The starting design was a nanobody of 120 residues, set against a GIY-YIG nuclease family protein from Streptomyces. The structures here were generated by a model, and every effect on binding was predicted from them, not measured.

Target sequence: MAPWTEWVPLISADPPPSPGVYLARQAAGGPVVYVGVGAGARQGGGLRGRLRRYTSGKALVSGLGEGVFDRALADREWLSERLSEVESGRPMRAVQWGKASLVWADLHVCWALVAGQEEALALEKRVLAVQGIGW

Starting nanobody: QVQLQESGGGLVQAGGSLRLSCAASGSISRIRAAGWYRQAPGKQRELVAHSNKYSPPYYADSVKGRFTISRDNAKNTVYLQMNSLKPEDTAVYYCNAYIRLSNGGSGAYWGQGTQVTVSS

In silico complex, binder last:
Amino acid sequence: MAPWTEWVPLISADPPPSPGVYLARQAAGGPVVYVGVGAGARQGGGLRGRLRRYTSGKALVSGLGEGVFDRALADREWLSERLSEVESGRPMRAVQWGKASLVWADLHVCWALVAGQEEALALEKRVLAVQGIGW
Amino acid sequence: QVQLQESGGGLVQAGGSLRLSCAASGSISRIRAAGWYRQAPGKQRELVAHSNKYSPPYYADSVKGRFTISRDNAKNTVYLQMNSLKPEDTAVYYCNAYIRLSNGGSGAYWGQGTQVTVSS
């Protein structure tokens, strides 16, 4: 297992297309809210593919993406900004609302590379056993 | 179509100050978030500072109290004020910005980097 990386903003993360586990926390220095695995072949594979699913703005109804989007929808300031965009004649599309919610959440991520999917799932289980992580 | 250009780097004596600028050009509606990264020879790129209006600014422990990130949204420009510079701050500094384009798309962009060299 490679060591955990330093924390970087999710919206700017560029992880390798390798198997691994990622952690997400609220803002720089906030609590860890999510742990996940990137080990599949889709969207570049591994951690890269998994995180690109969220940063594309399309994962609004599952996993980390749903958690972020639901919470942004509950924030009055964030909604007021969306209303301003509509009133100016330049409304964002659904995918762009997804991306805007990620900016609002300001999640930071770090990751650890592992040899394969089995090792990634085992590491995820150990992290979950140590912490009550989750939205 | 979007370009980020860093400027303001150079050679400075330890204890000195520099102000880095990162100007975004192209079909930009707004900068949504921005940060500064640095990479010293033989080291991995590290996050130095990050600005997002929904959170307090982030600073790496090695620069807290000495560096300040700021933005001028009217000029689409991000700044890094670097005070009390140390030889350990020597690196190439990169701007990163998450930008909404005029056509409605959004994404992250990187600058080409500016060298900062701090001599004793």

Numbering runs sequentially along each chain, not by an antibody scheme, and all mutations were in the binder. Its CDR2 sat against a target helix and a nearby loop: H50, N52 and S55 hydrogen-bonded to target D106, K53 paired with target E81, and Y54 rested on target V103 and W104. R32 in CDR1 and R100 in CDR3 both formed salt bridges with target E85, while framework L47 lay against target P9. Each step was compared with the best design so far, called the reference.

## Step 1: S106A

With S106A, the predicted affinity for the target fell. This CDR3 residue hydrogen-bonded to target K99 through its backbone, and alanine kept that bond, so the contacts did not explain the loss.

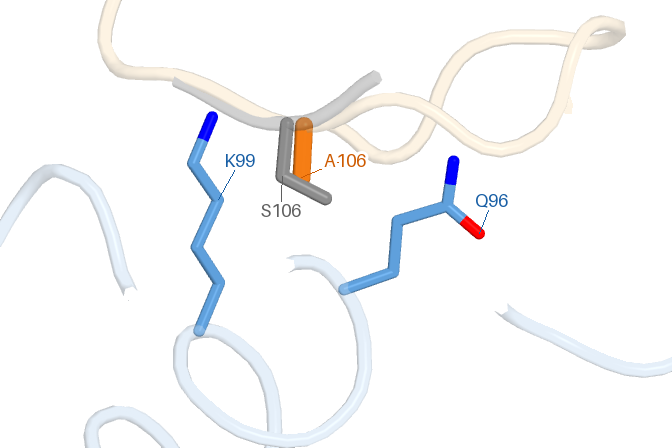
S106A near target Q96 and K99, with the old side chain in gray, the new one in orange and target residues in blue. Each close-up shows one of several predicted models, with close polar atoms joined by dashes; the text counts only contacts that most of the models share.

## Step 2: S106G

Between S106G and the reference, the predicted advantage went to the reference. The backbone bond to target K99 survived again. Some packing appeared elsewhere, but binder H50 lost its hydrogen bond to target D106, which may have outweighed those gains.

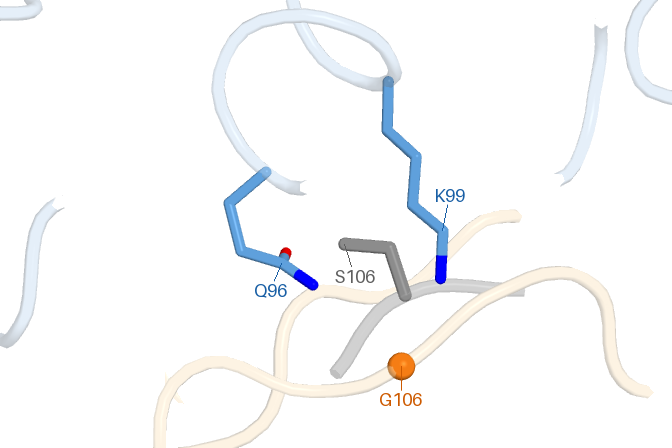
S106G beside target Q96 and K99.

## Step 3: S55G + S106A

The S55G + S106A change badly hurt predicted binding, and the binder could not be placed with confidence. Glycine removed the CDR2 hydroxyl at target D106. Since S106A alone had cost less, suspicion fell on S55G, although it was not tested by itself.

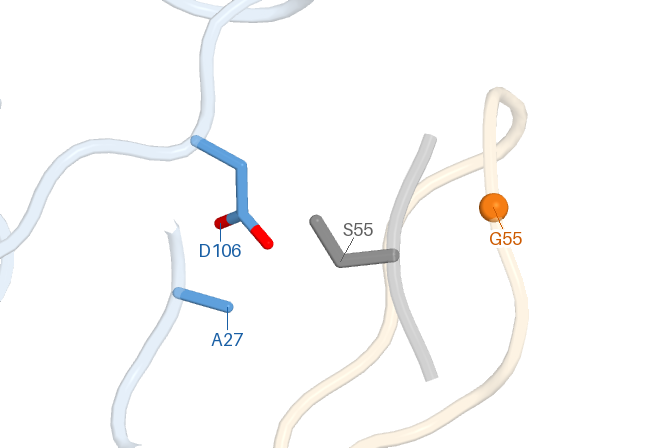
S55G with target A27 and D106.

## Step 4: Y54V + S55W

Modelled target engagement was greatly reduced by Y54V + S55W, with no reliable binding arrangement. Valine removed the ring that lay on target V103 and W104, while tryptophan put a bulky group where serine had bonded to target D106. This step could not separate the two effects.

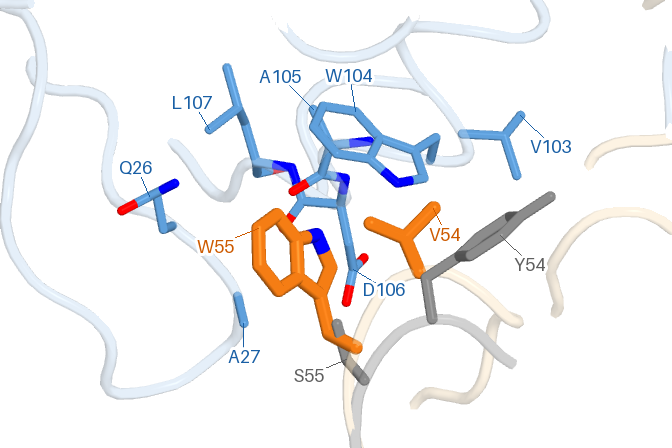
Y54V + S55W laid onto the reference pose, near target V103, W104 and D106.

## Step 5: G105D

G105D was predicted to improve binding. In CDR3, glycine had only grazed target Q96, whereas aspartate formed a salt bridge with target K99, and binder R32 gained packing against target A100. Placing an acid near a lysine plausibly helped. This variant became the reference.

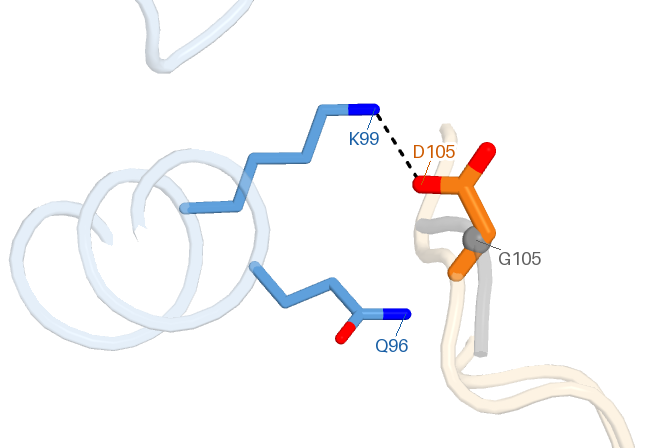
G105D with target Q96 and K99.

## Step 6: S55D

S55D was likely a major setback for predicted binding, and the model found no convincing pose. Serine can donate a hydrogen bond to target D106. Aspartate normally cannot, and its negative charge would be expected to repel that residue.

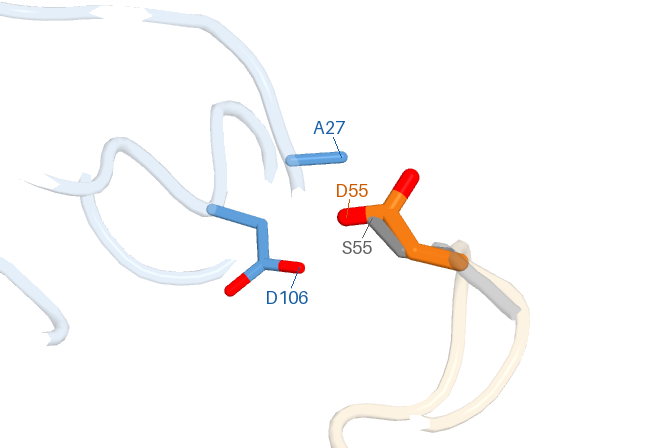
S55D superimposed on the reference pose, beside target A27 and D106.

## Step 7: A33L + S102P

With A33L + S102P, computed affinity fell sharply. In CDR1, A33 had just brushed target I11, and leucine now pressed against target V103 and D106. Binder S55 lost its bond to target D106, and binder L47 lost contact with target P9. Position 102 in CDR3 had no consistent contact before or after. Leucine may have crowded the interface, or proline may have reshaped its loop.

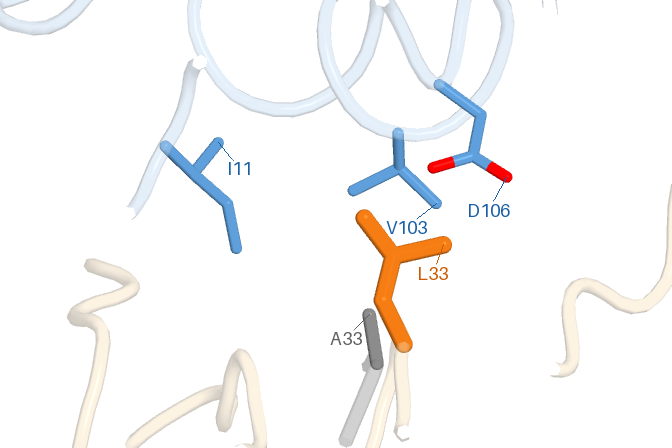
A33L among target I11, V103 and D106.

## Step 8: Y54V

Against Y54V, the reference held a large predicted advantage, and the variant had no dependable pose. Tyrosine had both hydrogen-bonded to target E81 and covered target V103 and W104. Short, nonpolar valine probably could do neither job, and this mutation alone was enough to unsettle the model.

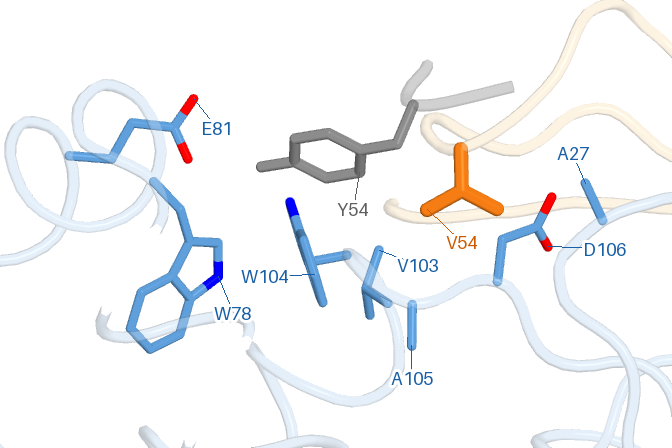
Y54V overlaid on the reference pose, with target W78, E81, V103 and W104.

## Step 9: G104K + S106A

The G104K + S106A change helped predicted binding. G104 in CDR3 had made only marginal contact with target Q96. Lysine bonded to it through the backbone and lay against target R93, despite their like charges. A106 kept the bond to target K99.

Nearby, binder R100 gained packing and a hydrogen bond with target Q96, and binder N103 bonded to the backbone of target P91, while binder R32 and Y58 lost some packing. A better-seated CDR3 may explain the gain, but G104K was never tested alone. Both mutations entered the reference.

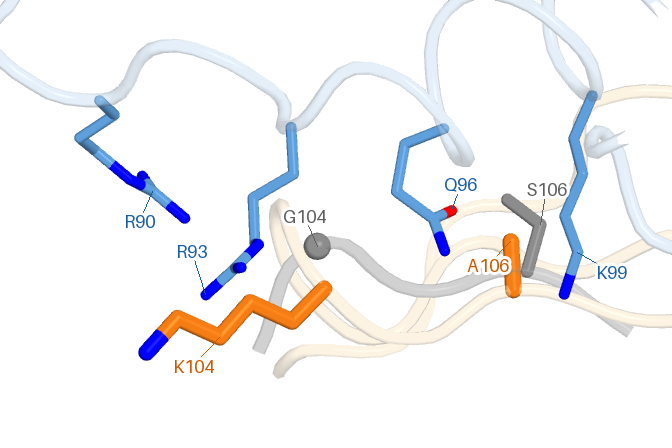
G104K + S106A with target R90, R93, Q96 and K99.

## Step 10: K104Q

With K104Q, modelled target engagement was comparable to that of the reference, which was retained. Glutamine kept the packing against target R93 and the backbone bond to target Q96. Removing the like-charge pairing brought no clear benefit, so the positive charge seemed neither necessary nor very costly.

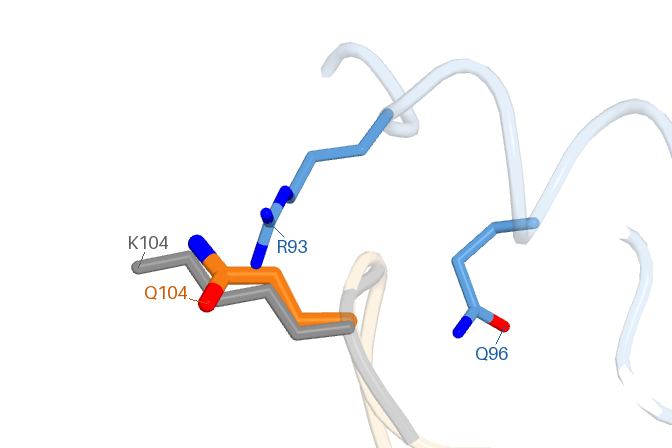
K104Q next to target R93 and Q96.

## Step 11: S55D

S55D, tried on the updated reference, was predicted to impair binding severely. Once more no trustworthy pose emerged. The CDR3 changes evidently could not make up for replacing a hydrogen-bond donor with an acid beside target D106.

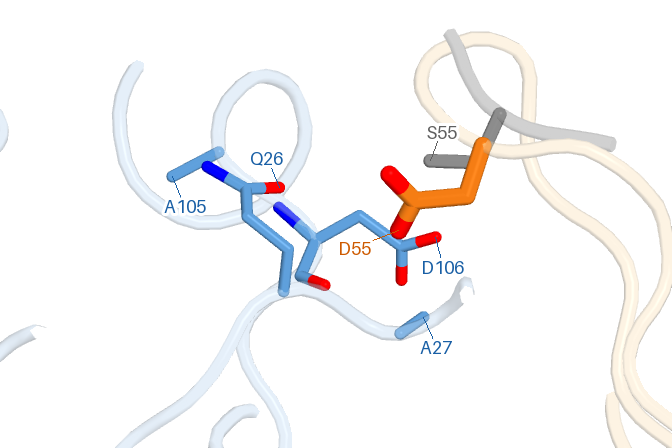
S55D placed on the reference pose, near target Q26, A27, A105 and D106.

## Step 12: D105H

D105H was likely a setback for computed binding. In the current reference, D105 no longer showed its salt bridge and, like the histidine, only skimmed target Q96. Binder R100 lost its packing against that residue. A negative charge may still have suited the neighborhood of target K99, but the direct contacts did not settle this.

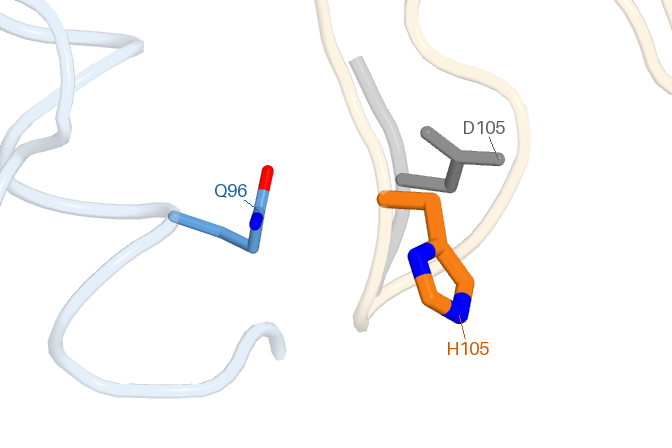
D105H alongside target Q96.

## Step 13: K104E

With K104E, predicted affinity fell. Glutamate might seem a natural partner for target R93, but it only packed there, without a salt bridge. Its backbone bond to target Q96 was gone, and binder R100 left that residue to pair with target E85. Lysine and glutamine had both preserved the bonds to target Q96, suggesting that these mattered more than matching charges.

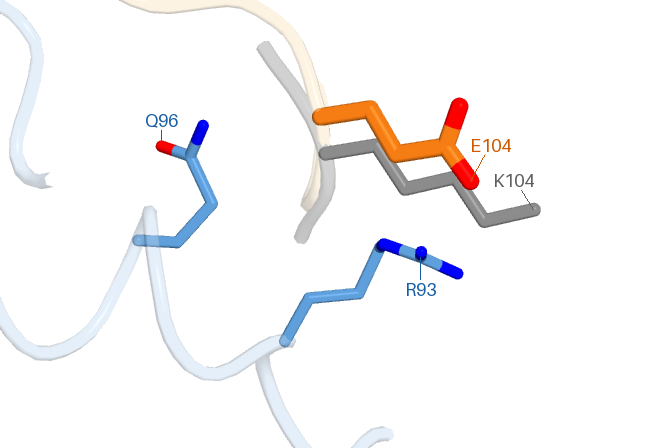
K104E with target R93 and Q96.

## Step 14: R32E

Between R32E and the reference, the predicted advantage went to the variant. By now R32 had no salt bridge and scarcely reached target V103, whereas glutamate packed against it. Neighboring binder R30 formed a salt bridge with target E85, though close to the like-charged target R82. Binder N103 gained packing against target R90, while binder K104 lost its packing against target R93. The benefit may have come partly from this rearrangement of CDR1. R32E was carried forward.

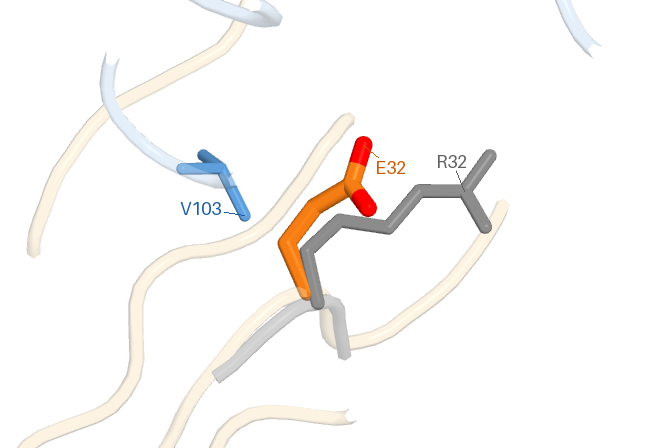
R32E beside target V103.

## Step 15: N52M

The N52M change greatly hurt predicted binding. In CDR2, asparagine had hydrogen-bonded to target D106 and to the backbone of target V103. Methionine touched both, and target W104 too, but made neither bond. Binder E32 and Y54 also lost their packing against target V103. Nonpolar bulk apparently could not replace well-placed polar groups.

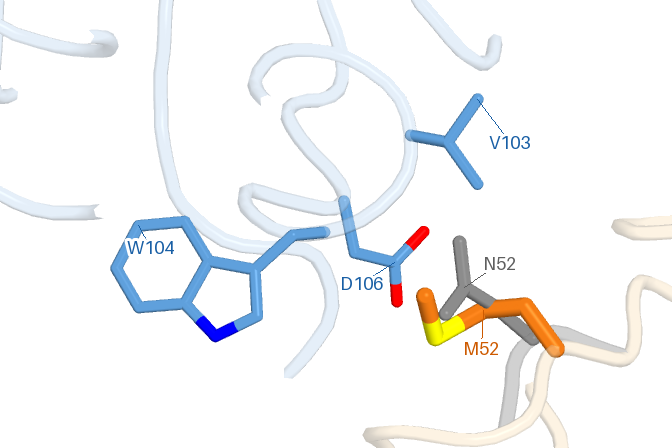
N52M among target V103, W104 and D106.

## Step 16: D105E

D105E made no clear difference to modelled binding, so aspartate stayed. Both acids made only slight contact with target Q96. Taken with the poorer results for glycine and histidine, this suggested that charge mattered more here than side-chain length.

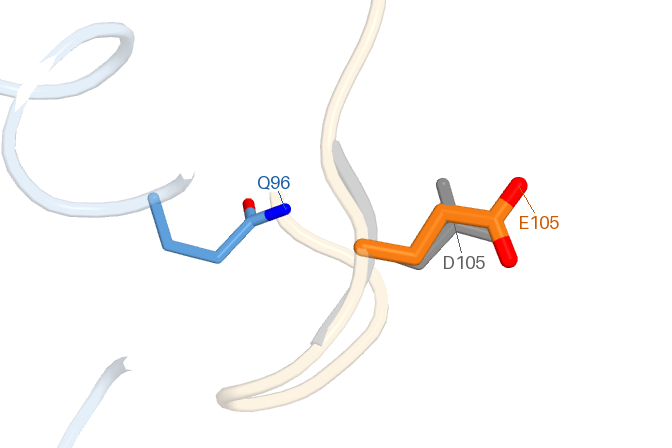
D105E near target Q96.

## The final design

The best design was the one from step 14, carrying R32E + G104K + G105D + S106A. Its predicted binding was far better than that of the start, and its interface was modelled with confidence.

Final nanobody: QVQLQESGGGLVQAGGSLRLSCAASGSISRIEAAGWYRQAPGKQRELVAHSNKYSPPYYADSVKGRFTISRDNAKNTVYLQMNSLKPEDTAVYYCNAYIRLSNKDAGAYWGQGTQVTVSS

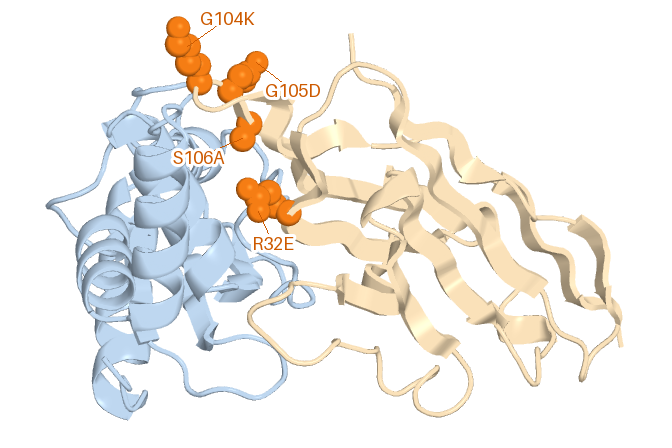
The whole final complex, with the target in pale blue, the binder in pale orange and side chains that differ from the start as orange spheres.

## What the target wanted

Above all, the predictions favored an intact CDR2: compact hydrogen-bonding side chains at binder positions 52 and 55, joining H50 around target D106, and tyrosine at 54, spanning target W78, E81, V103 and W104. Binder K53 added a salt bridge to target E81, though it was never varied.

In CDR3, they favored lysine or glutamine at 104, with the backbone there and binder R100 both bonded to target Q96, and an acid at 105. Position 106 reached target K99 through its backbone, and alanine there was accepted only alongside G104K. In CDR1, they favored glutamate at 32 against target V103, with binder R30 pairing with target E85.

They argued against an acid at 55, valine at 54, methionine at 52, glutamate at 104, histidine at 105, glycine at 106 and the A33L + S102P pair. Extra packing was generally a poor trade when it cost hydrogen bonds to target D106.